# Mutating a nanobody against a Pseudomonas DUF2635 protein

Target, a DUF2635 domain-containing protein from Pseudomonas: MRVIATTDPVPMQPDHLNKKAGFIQPEPAEAVEVANTSYYQRRIAAGELRVIADTKSPGRSAKQTAKGVKQ

Starting binder, a nanobody (VHH): EVQLVESGGGLVQAGGSLRLSCAASGSISSFEYQRWYRQAPGKQRELVASISIFGDTYYVDSVKGRFTISRDNAENTLYLQMNSLKPEDTAVYYCWDKPADDDRDNYWGQGTQVTVSS

A model of the two together, with the target as the first chain:
């Protein structure tokens, strides 16, 4: 699932996919893909993270301004 | 219940250093991550630094290179080392704890005053 921080940066869990991320940033940073773990579900329930609707923004090259999505 | 108690605040000259401590007490000592916030009179509370249970840290730009957040897991104590203090760092500093318990939302300390004079 894709998430973004609501107001303040939220730490990422280290895992096989995101070992180097560190912190999920709020806007204007791009949403990040995370595993659906209980940690992230608690962050969402507390309002610290927001789930970005998965519209399958295909892997467009972020060649100019909007870093909308990644694969 | 968990109580967060800050200490180490005070009056210091510009260019000086202070080390803030935040001790957690009560029946729970686990956390998912912790933060320091500050609030100057008449201003919004702002983030200063954050540390995760995995040791990853985040700092706002205004304090990078001057402040260091750290944690002593054995003592269940959060620290903020503040070096090269400036008058603009004057504020009440709050520690903040996000517990691992899903019955809890978060805990705030009462705040400790830091005053930086020239």
């Amino acid at each position: 699932m894709r998430v973004i921080a609501t107001t303040d940066p939220v730490p990422m869990q280290p895992d096989h996919l995101n070992k180097k991320a560190g912190f999920i940033q709020p806007e204007p940073a791009e949403a990040v893909e995370v595993a659906n773990t209980s940690y992230y579900q608690r962050r969402i329930a507390a309002g610290e993270l927001r789930v970005i609707a998965d519209t399958k923004s295909p892997g467009r090259s972020a060649k100019q301004t909007a870093k909308g999505v990644k694969q | 219940e968990v109580q967060l108690v800050e200490s180490g605040g005070g009056l210091v000259q510009a260019g000086g250093s202070l080390r803030l401590s935040c001790a957690a007490s009560g029946s729970i000592s686990s956390f998912e991550y912790q933060r320091w916030y500050r609030q100057a009179p008449g201003k919004q509370r702002e983030l200063v630094a954050s540390i995760s249970i995995f040791g990853d840290t985040y700092y706002v730009d205004s304090v990078k290179g001057r402040f260091t957040i750290s944690r002593d897991n054995a003592e269940n104590t959060l620290y903020l080392q503040m070096n090269s203090l400036k008058p603009e760092d004057t504020a009440v500093y709050y520690c903040w704890d996000k517990p691992a318990d899903d019955d809890r939302d978060n805990y705030w300390g009462q705040g400790t005053q830091v005053t930086v004079s020239s």

The site on the target combines a helical face, bearing Y39 and the positively charged R42 and R43, with loops that offer nonpolar P9, P11, P14 and F23 and acidic D8 and E48. Numbering is sequential along each chain, not by an antibody scheme.

All structures and binding outcomes here are computed predictions, not measurements. Each mutant is made from, and compared with, the template, meaning the best design so far.

## E32→D

Problem: What does a shorter acid do at binder position 32, in CDR1?

Solution: E32→D is predicted to leave binding about the same, so the template stays. Both acids form salt bridges with target R42 and R43 and rest against Y39. Aspartate adds packing against target R43, without evident benefit.

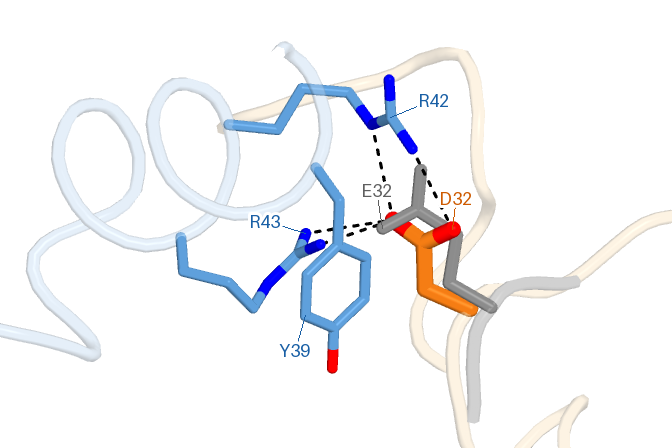
E32→D, old side chain in gray and new in orange, with target Y39, R42 and R43 in blue. Throughout, dashed lines are the polar contacts of just the one model drawn; a bond that most other predictions lack is treated as absent in the text.

## Y58→F

Problem: Does the hydroxyl of binder Y58, in CDR2, matter?

Solution: Y58→F makes little difference to predicted binding and is not kept. Either ring lies against target P9 and F23, suggesting that the hydroxyl is dispensable.

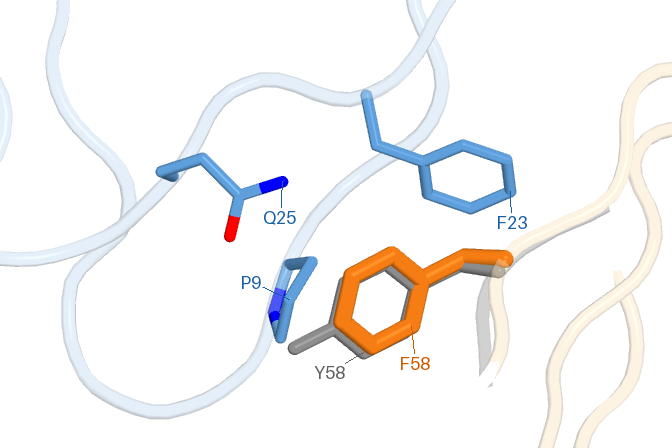
Y58→F with target P9, F23 and Q25.

## F54→W

Problem: How does a larger aromatic fare at binder position 54, in CDR2?

Solution: F54→W is predicted to strengthen binding, and this mutant becomes the template. Phenylalanine meets only target P14, whereas tryptophan spans P11, M12, Q13, P14 and Y39. Its broader ring probably helps by covering loop and helix together.

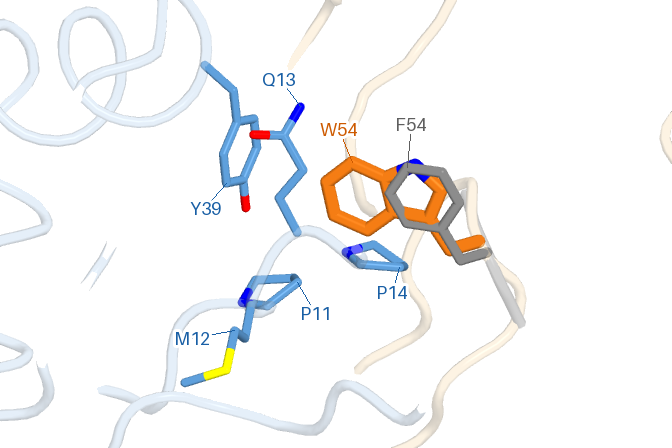
F54→W with target P11, M12, Q13, P14 and Y39.

## Y33→P

Problem: What happens when proline replaces binder Y33, in CDR1?

Solution: Y33→P is predicted to destabilize the complex severely. Tyrosine sits against target P11 and R43 and hydrogen-bonds to E48. The mutant cannot be placed reliably, so its contacts are unknown, but proline lacks both the aromatic ring and the hydroxyl and may distort the loop.

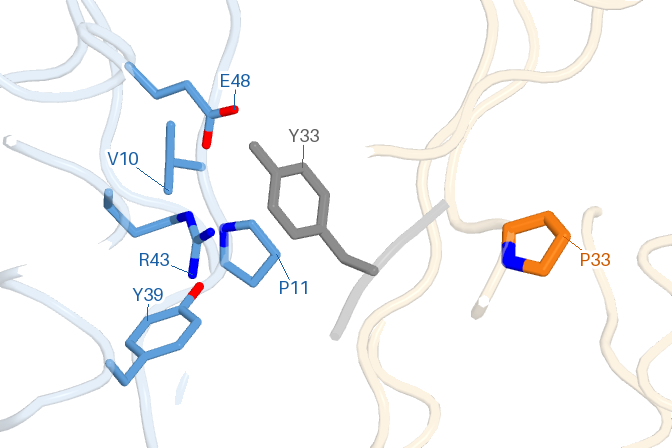
Y33→P, laid onto the template's pose, with target P11, R43 and E48.

## D103→P

Problem: What does proline do in place of binder D103, in CDR3?

Solution: D103→P is predicted to stabilize the complex and is carried forward. Aspartate has no lasting contact, while proline nestles against target R42 and A45. Binder K98 also ceases to sit near the like charge of target R43. Added packing and reduced repulsion may both contribute.

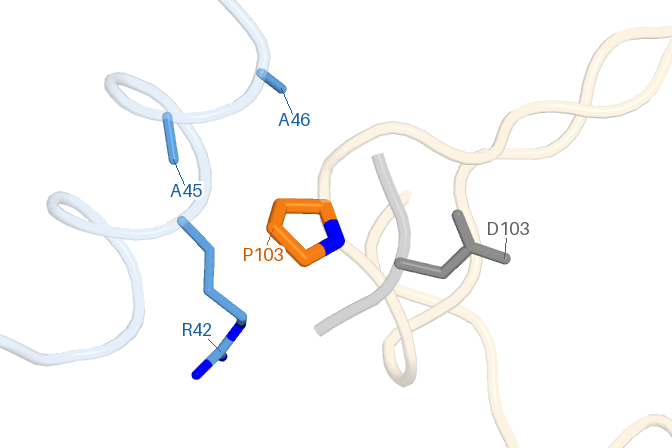
D103→P, the old binder laid onto the new pose, with target R42, A45 and A46.

## D105→V

Problem: What follows from exchanging binder D105, in CDR3, for nonpolar valine?

Solution: Stronger binding is predicted for D105→V, which joins the template. Neither residue touches the target consistently, so the contacts do not explain the gain.

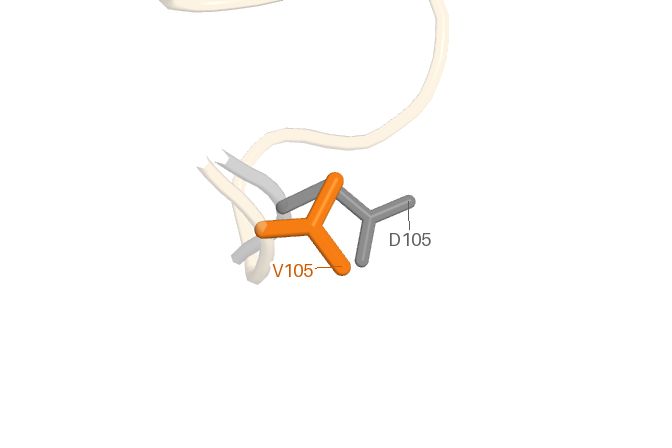
D105→V, with no target residue near enough to draw.

## E32→R and Y33→D

Problem: How does the binder respond to a charge reversal and a new acid in CDR1?

Solution: Together, E32→R and Y33→D are predicted to weaken binding greatly. Binder position 32 loses its salt bridges to target R42 and R43 and its contact with Y39. Binder D33 pairs with target R43 but gives up tyrosine's packing and hydrogen bond. Among other shifts, target E48 trades binder K98 for binder R35, which now lies near positive target R43. The charge network appears disrupted, though neither mutation can be blamed alone.

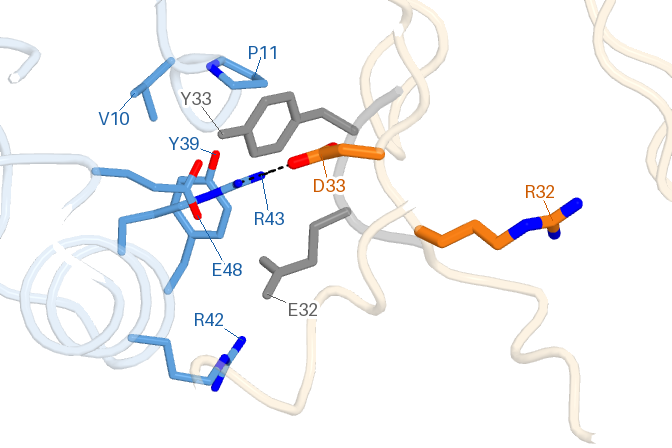
E32→R and Y33→D with target P11, Y39, R42, R43 and E48.

## Y58→L

Problem: How does an aliphatic side chain compare with the ring of binder Y58?

Solution: Y58→L is predicted to weaken binding. Leucine still meets target P9 and F23, while binder L47 loses target D8 and binder D56 gains target A21. Since phenylalanine is tolerated, a flat ring probably fits this patch better.

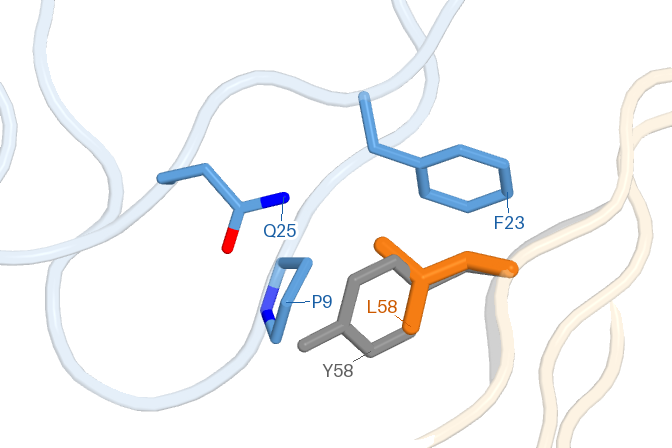
Y58→L with target P9, F23 and Q25.

## Y33→W

Problem: What does a larger ring do at binder position 33?

Solution: A far less stable complex is predicted for Y33→W. Tryptophan keeps the template's packing against target P11, R43 and E48 but loses the hydrogen bond to E48. Tyrosine's hydroxyl seems important, although added bulk may also matter.

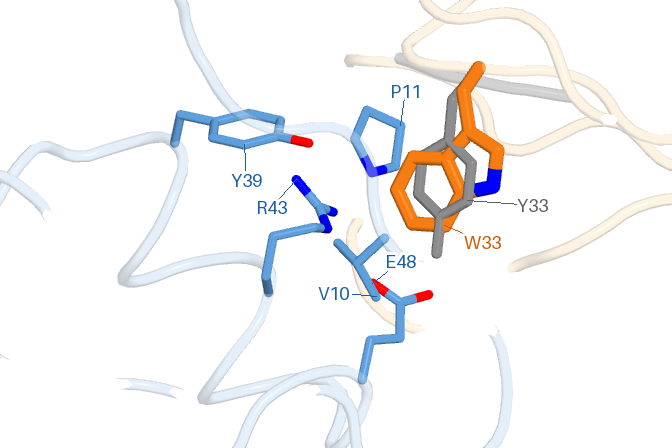
Y33→W with target P11, R43 and E48.

## D56→T and Y58→L

Problem: What comes of pairing threonine at 56 with leucine at 58 in the binder's CDR2?

Solution: D56→T with Y58→L is predicted to destabilize the complex. Threonine settles against target A21, which aspartate only grazes. Leucine retains target P9 and F23, and binder L47 again loses target D8. The result resembles Y58→L alone, so threonine offers no apparent rescue.

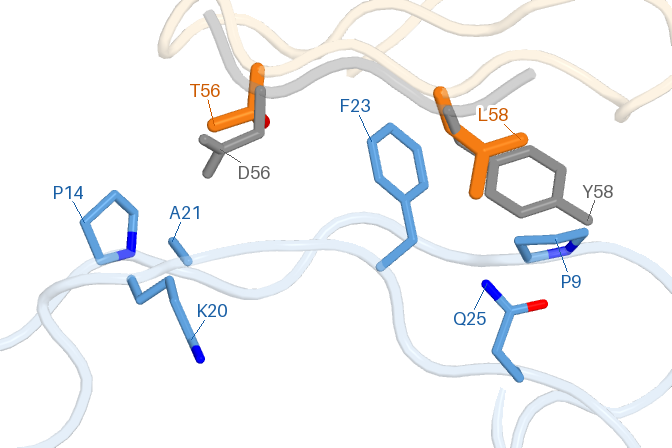
D56→T and Y58→L with target P9, A21 and F23.

## K98→R

Problem: Does it matter which basic residue occupies binder position 98, in CDR3?

Solution: K98→R is predicted to weaken binding sharply. Both residues form a salt bridge with target E48, but arginine also brings its charge close to target R43. Lysine probably reaches the acid with less repulsion.

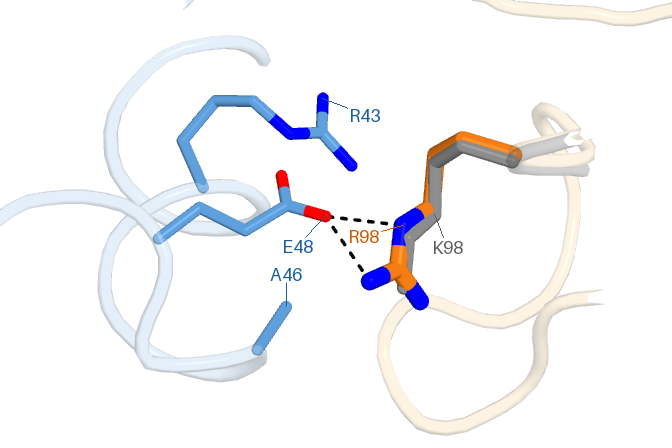
K98→R with target R43, A46 and E48.

## R35→W and T57→W

Problem: What do tryptophans do at binder positions 35, in CDR1, and 57, in CDR2?

Solution: R35→W with T57→W is predicted to destabilize the complex greatly. Arginine's hydrogen bond to the backbone of target P9 disappears, and binder W35 finds no steady partner. Position 57 only brushes target F23, before and after. Bulk may be poorly accommodated, but the two effects cannot be separated.

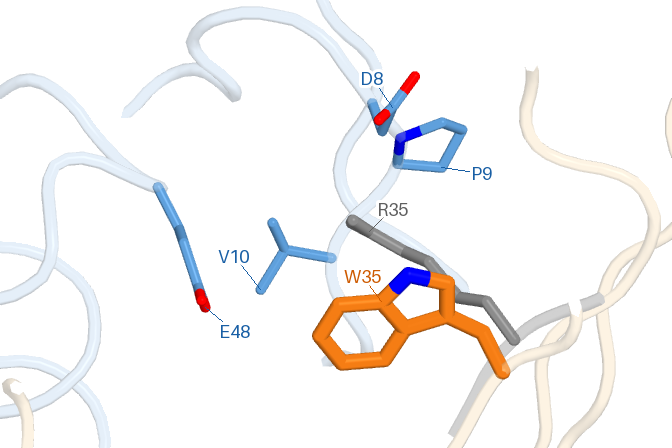
R35→W with target D8, P9, V10 and E48.

## S52→L

Problem: How does a larger, nonpolar residue fare at binder position 52, in CDR2?

Solution: Much weaker binding is predicted for S52→L. Serine fits against target P11, whereas the mutant has no reliable placement from which to read contacts. There may be too little room for leucine.

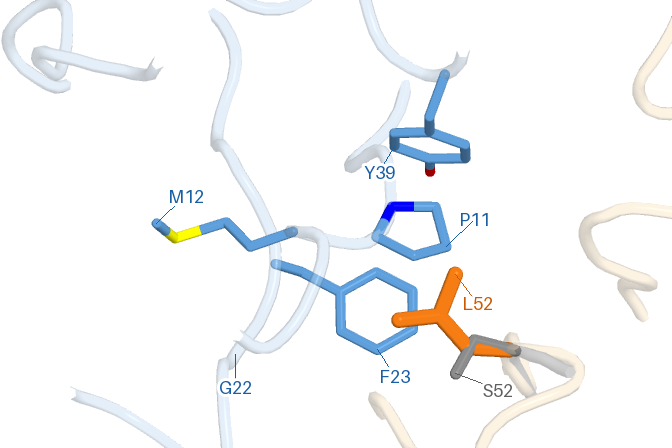
S52→L, laid onto the template's pose, with target P11, M12, G22, F23 and Y39.

## S52→G

Problem: What if binder position 52 has no side chain?

Solution: S52→G is predicted to weaken binding. Glycine merely skims target P11 and F23. New contacts, binder E32 packing against target R42 and binder D56 hydrogen-bonding to the backbone of target G22, do not compensate. Taken with leucine, this suggests a small space that serine fills well.

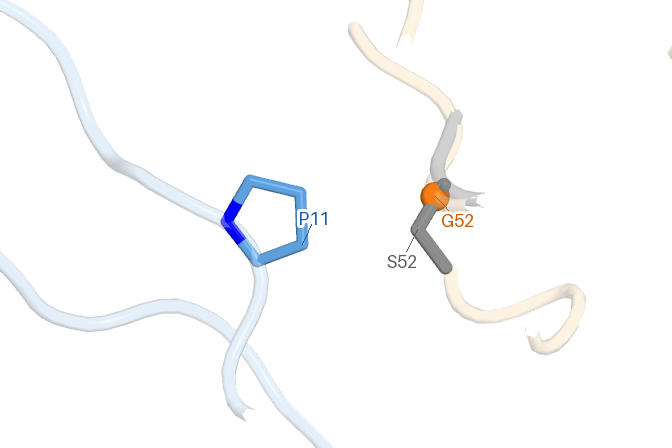
S52→G with target P11.

## D56→P

Problem: What is the effect of proline at binder position 56?

Solution: D56→P is predicted to destabilize the complex severely. Aspartate lightly touches target P14, K20, A21 and F23, and proline only the last two. Binder Y33 loses its packing against target E48, while binder W54 regains target P11, a contact the template no longer has. These modest shifts hardly explain the loss, which may reflect backbone strain in CDR2.

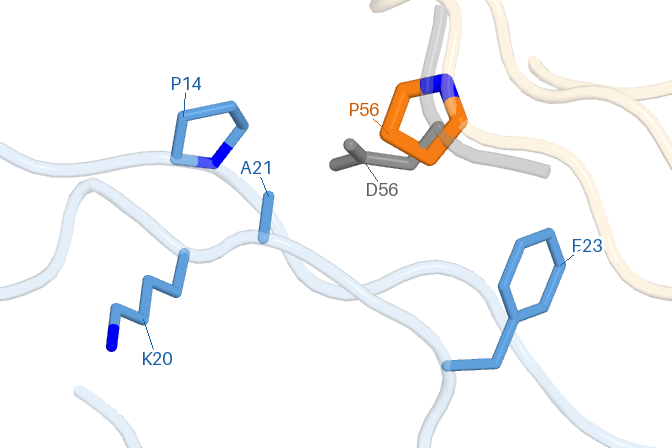
D56→P with target P14, K20, A21 and F23.

## T57→D

Problem: What does a negative charge do at binder position 57?

Solution: Predicted binding weakens with T57→D. Both residues make only glancing contact with target F23, leaving the cause unclear.

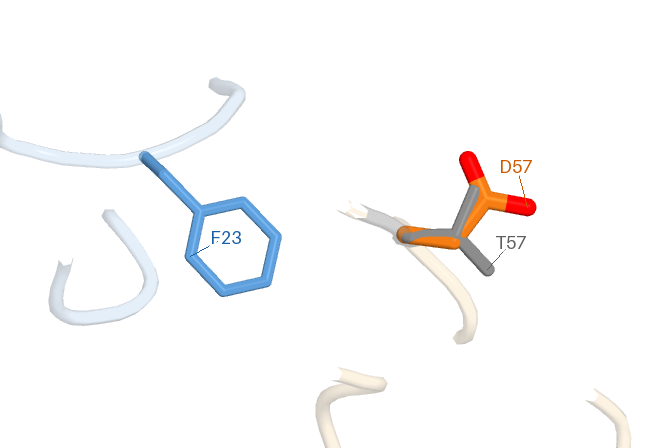
T57→D with target F23.

## R35→L

Problem: What happens when leucine replaces binder R35?

Solution: R35→L is predicted to destabilize the complex. Leucine makes no lasting contact, and target P9 loses both its backbone hydrogen bond from arginine and its packing with binder L47. A sizeable nonpolar residue may unsettle this part of the interface.

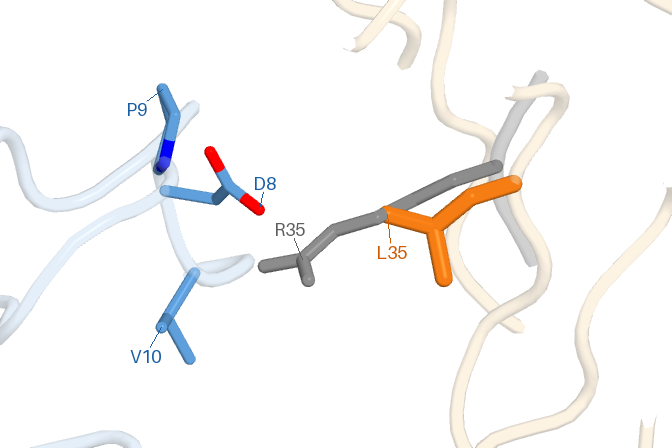
R35→L with target D8, P9 and V10.

## E32→D and R35→S

Problem: How do two shorter side chains in the binder's CDR1 fare together?

Solution: E32→D with R35→S is predicted to strengthen binding, and both enter the template. Binder D32 keeps target Y39 and the salt bridges to R42 and R43, adding packing against R43. Binder S35 has no steady contact, so the hydrogen bond to target P9 is evidently dispensable. Elsewhere, the backbone of binder A100 gains a hydrogen bond to target R42. E32→D alone is neutral on the starting design, which hints at a role for serine, but R35→S is never isolated and the credit stays with the pair.

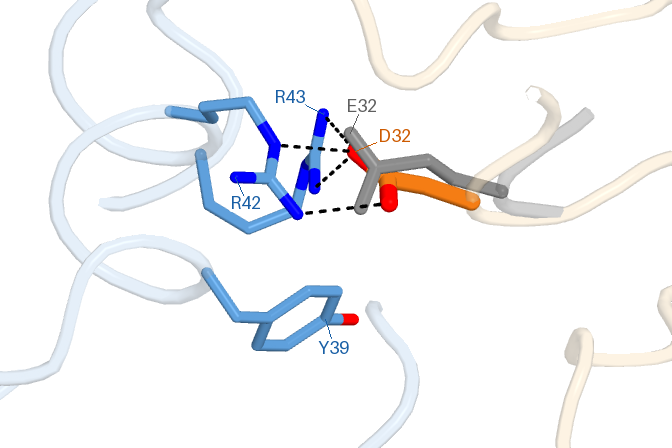
E32→D with target Y39, R42 and R43.

## A100→W

Problem: What does a large aromatic do at binder position 100, in CDR3?

Solution: A100→W is predicted to weaken binding greatly, so the template stays. Tryptophan preserves the backbone hydrogen bond to target R42 and even adds packing against it. The contacts do not account for the loss.

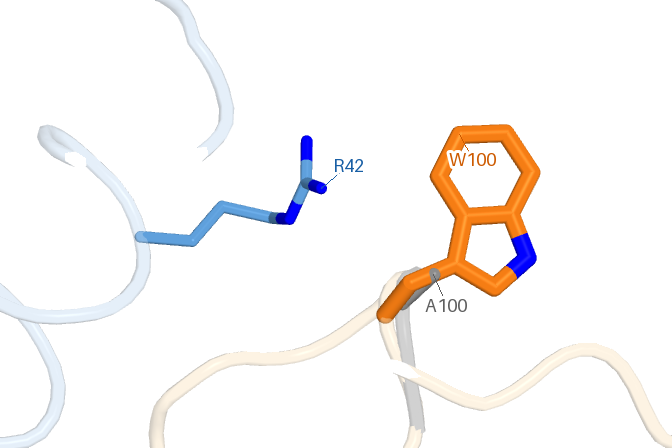
A100→W with target R42.

## E32→D, R35→S, F54→W, D103→P and D105→V together

The best design overall carries these five mutations. It is predicted to bind far more strongly than the start, and its interface is modelled with confidence.

Final sequence: EVQLVESGGGLVQAGGSLRLSCAASGSISSFDYQSWYRQAPGKQRELVASISIWGDTYYVDSVKGRFTISRDNAENTLYLQMNSLKPEDTAVYYCWDKPADDPRVNYWGQGTQVTVSS

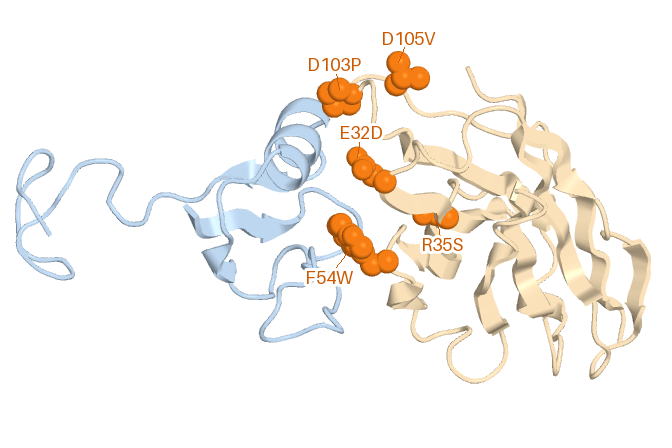
The final complex, target in pale blue and binder in pale orange, with side chains that differ from the start as orange spheres.

## What this target wants from a binder

Around the target's helix, the predictions favor carefully placed charges and hydrogen bonds. An acid at binder position 32 pairs with target R42 and R43. Tyrosine at 33 covers target P11 and R43 and hydrogen-bonds to E48, which also takes a salt bridge from binder K98. Proline at 103 rests on target R42, A45 and A46, while the small binder A100 engages target R42 through its backbone.

Along the target's loops, they favor aromatic rings and a close fit. Binder W54 spans target M12, Q13 and P14 and reaches Y39, tyrosine or phenylalanine at 58 covers target P9 and F23, and serine at 52 sits against target P11. Binder Y37 and L47 meet target D8, and binder S50 meets target F23, though these positions are untested. Valine at binder position 105 and serine at 35, the latter alongside D32, are favored without steady contacts.

The predictions argue against replacing binder Y33 or S52, and against arginine at 98, leucine at 35 or 58, proline at 56, aspartate at 57 and tryptophan at 100. They also disfavor the pairs E32→R with Y33→D and R35→W with T57→W. Of all the mutants that add a tryptophan, only F54→W is predicted to strengthen binding.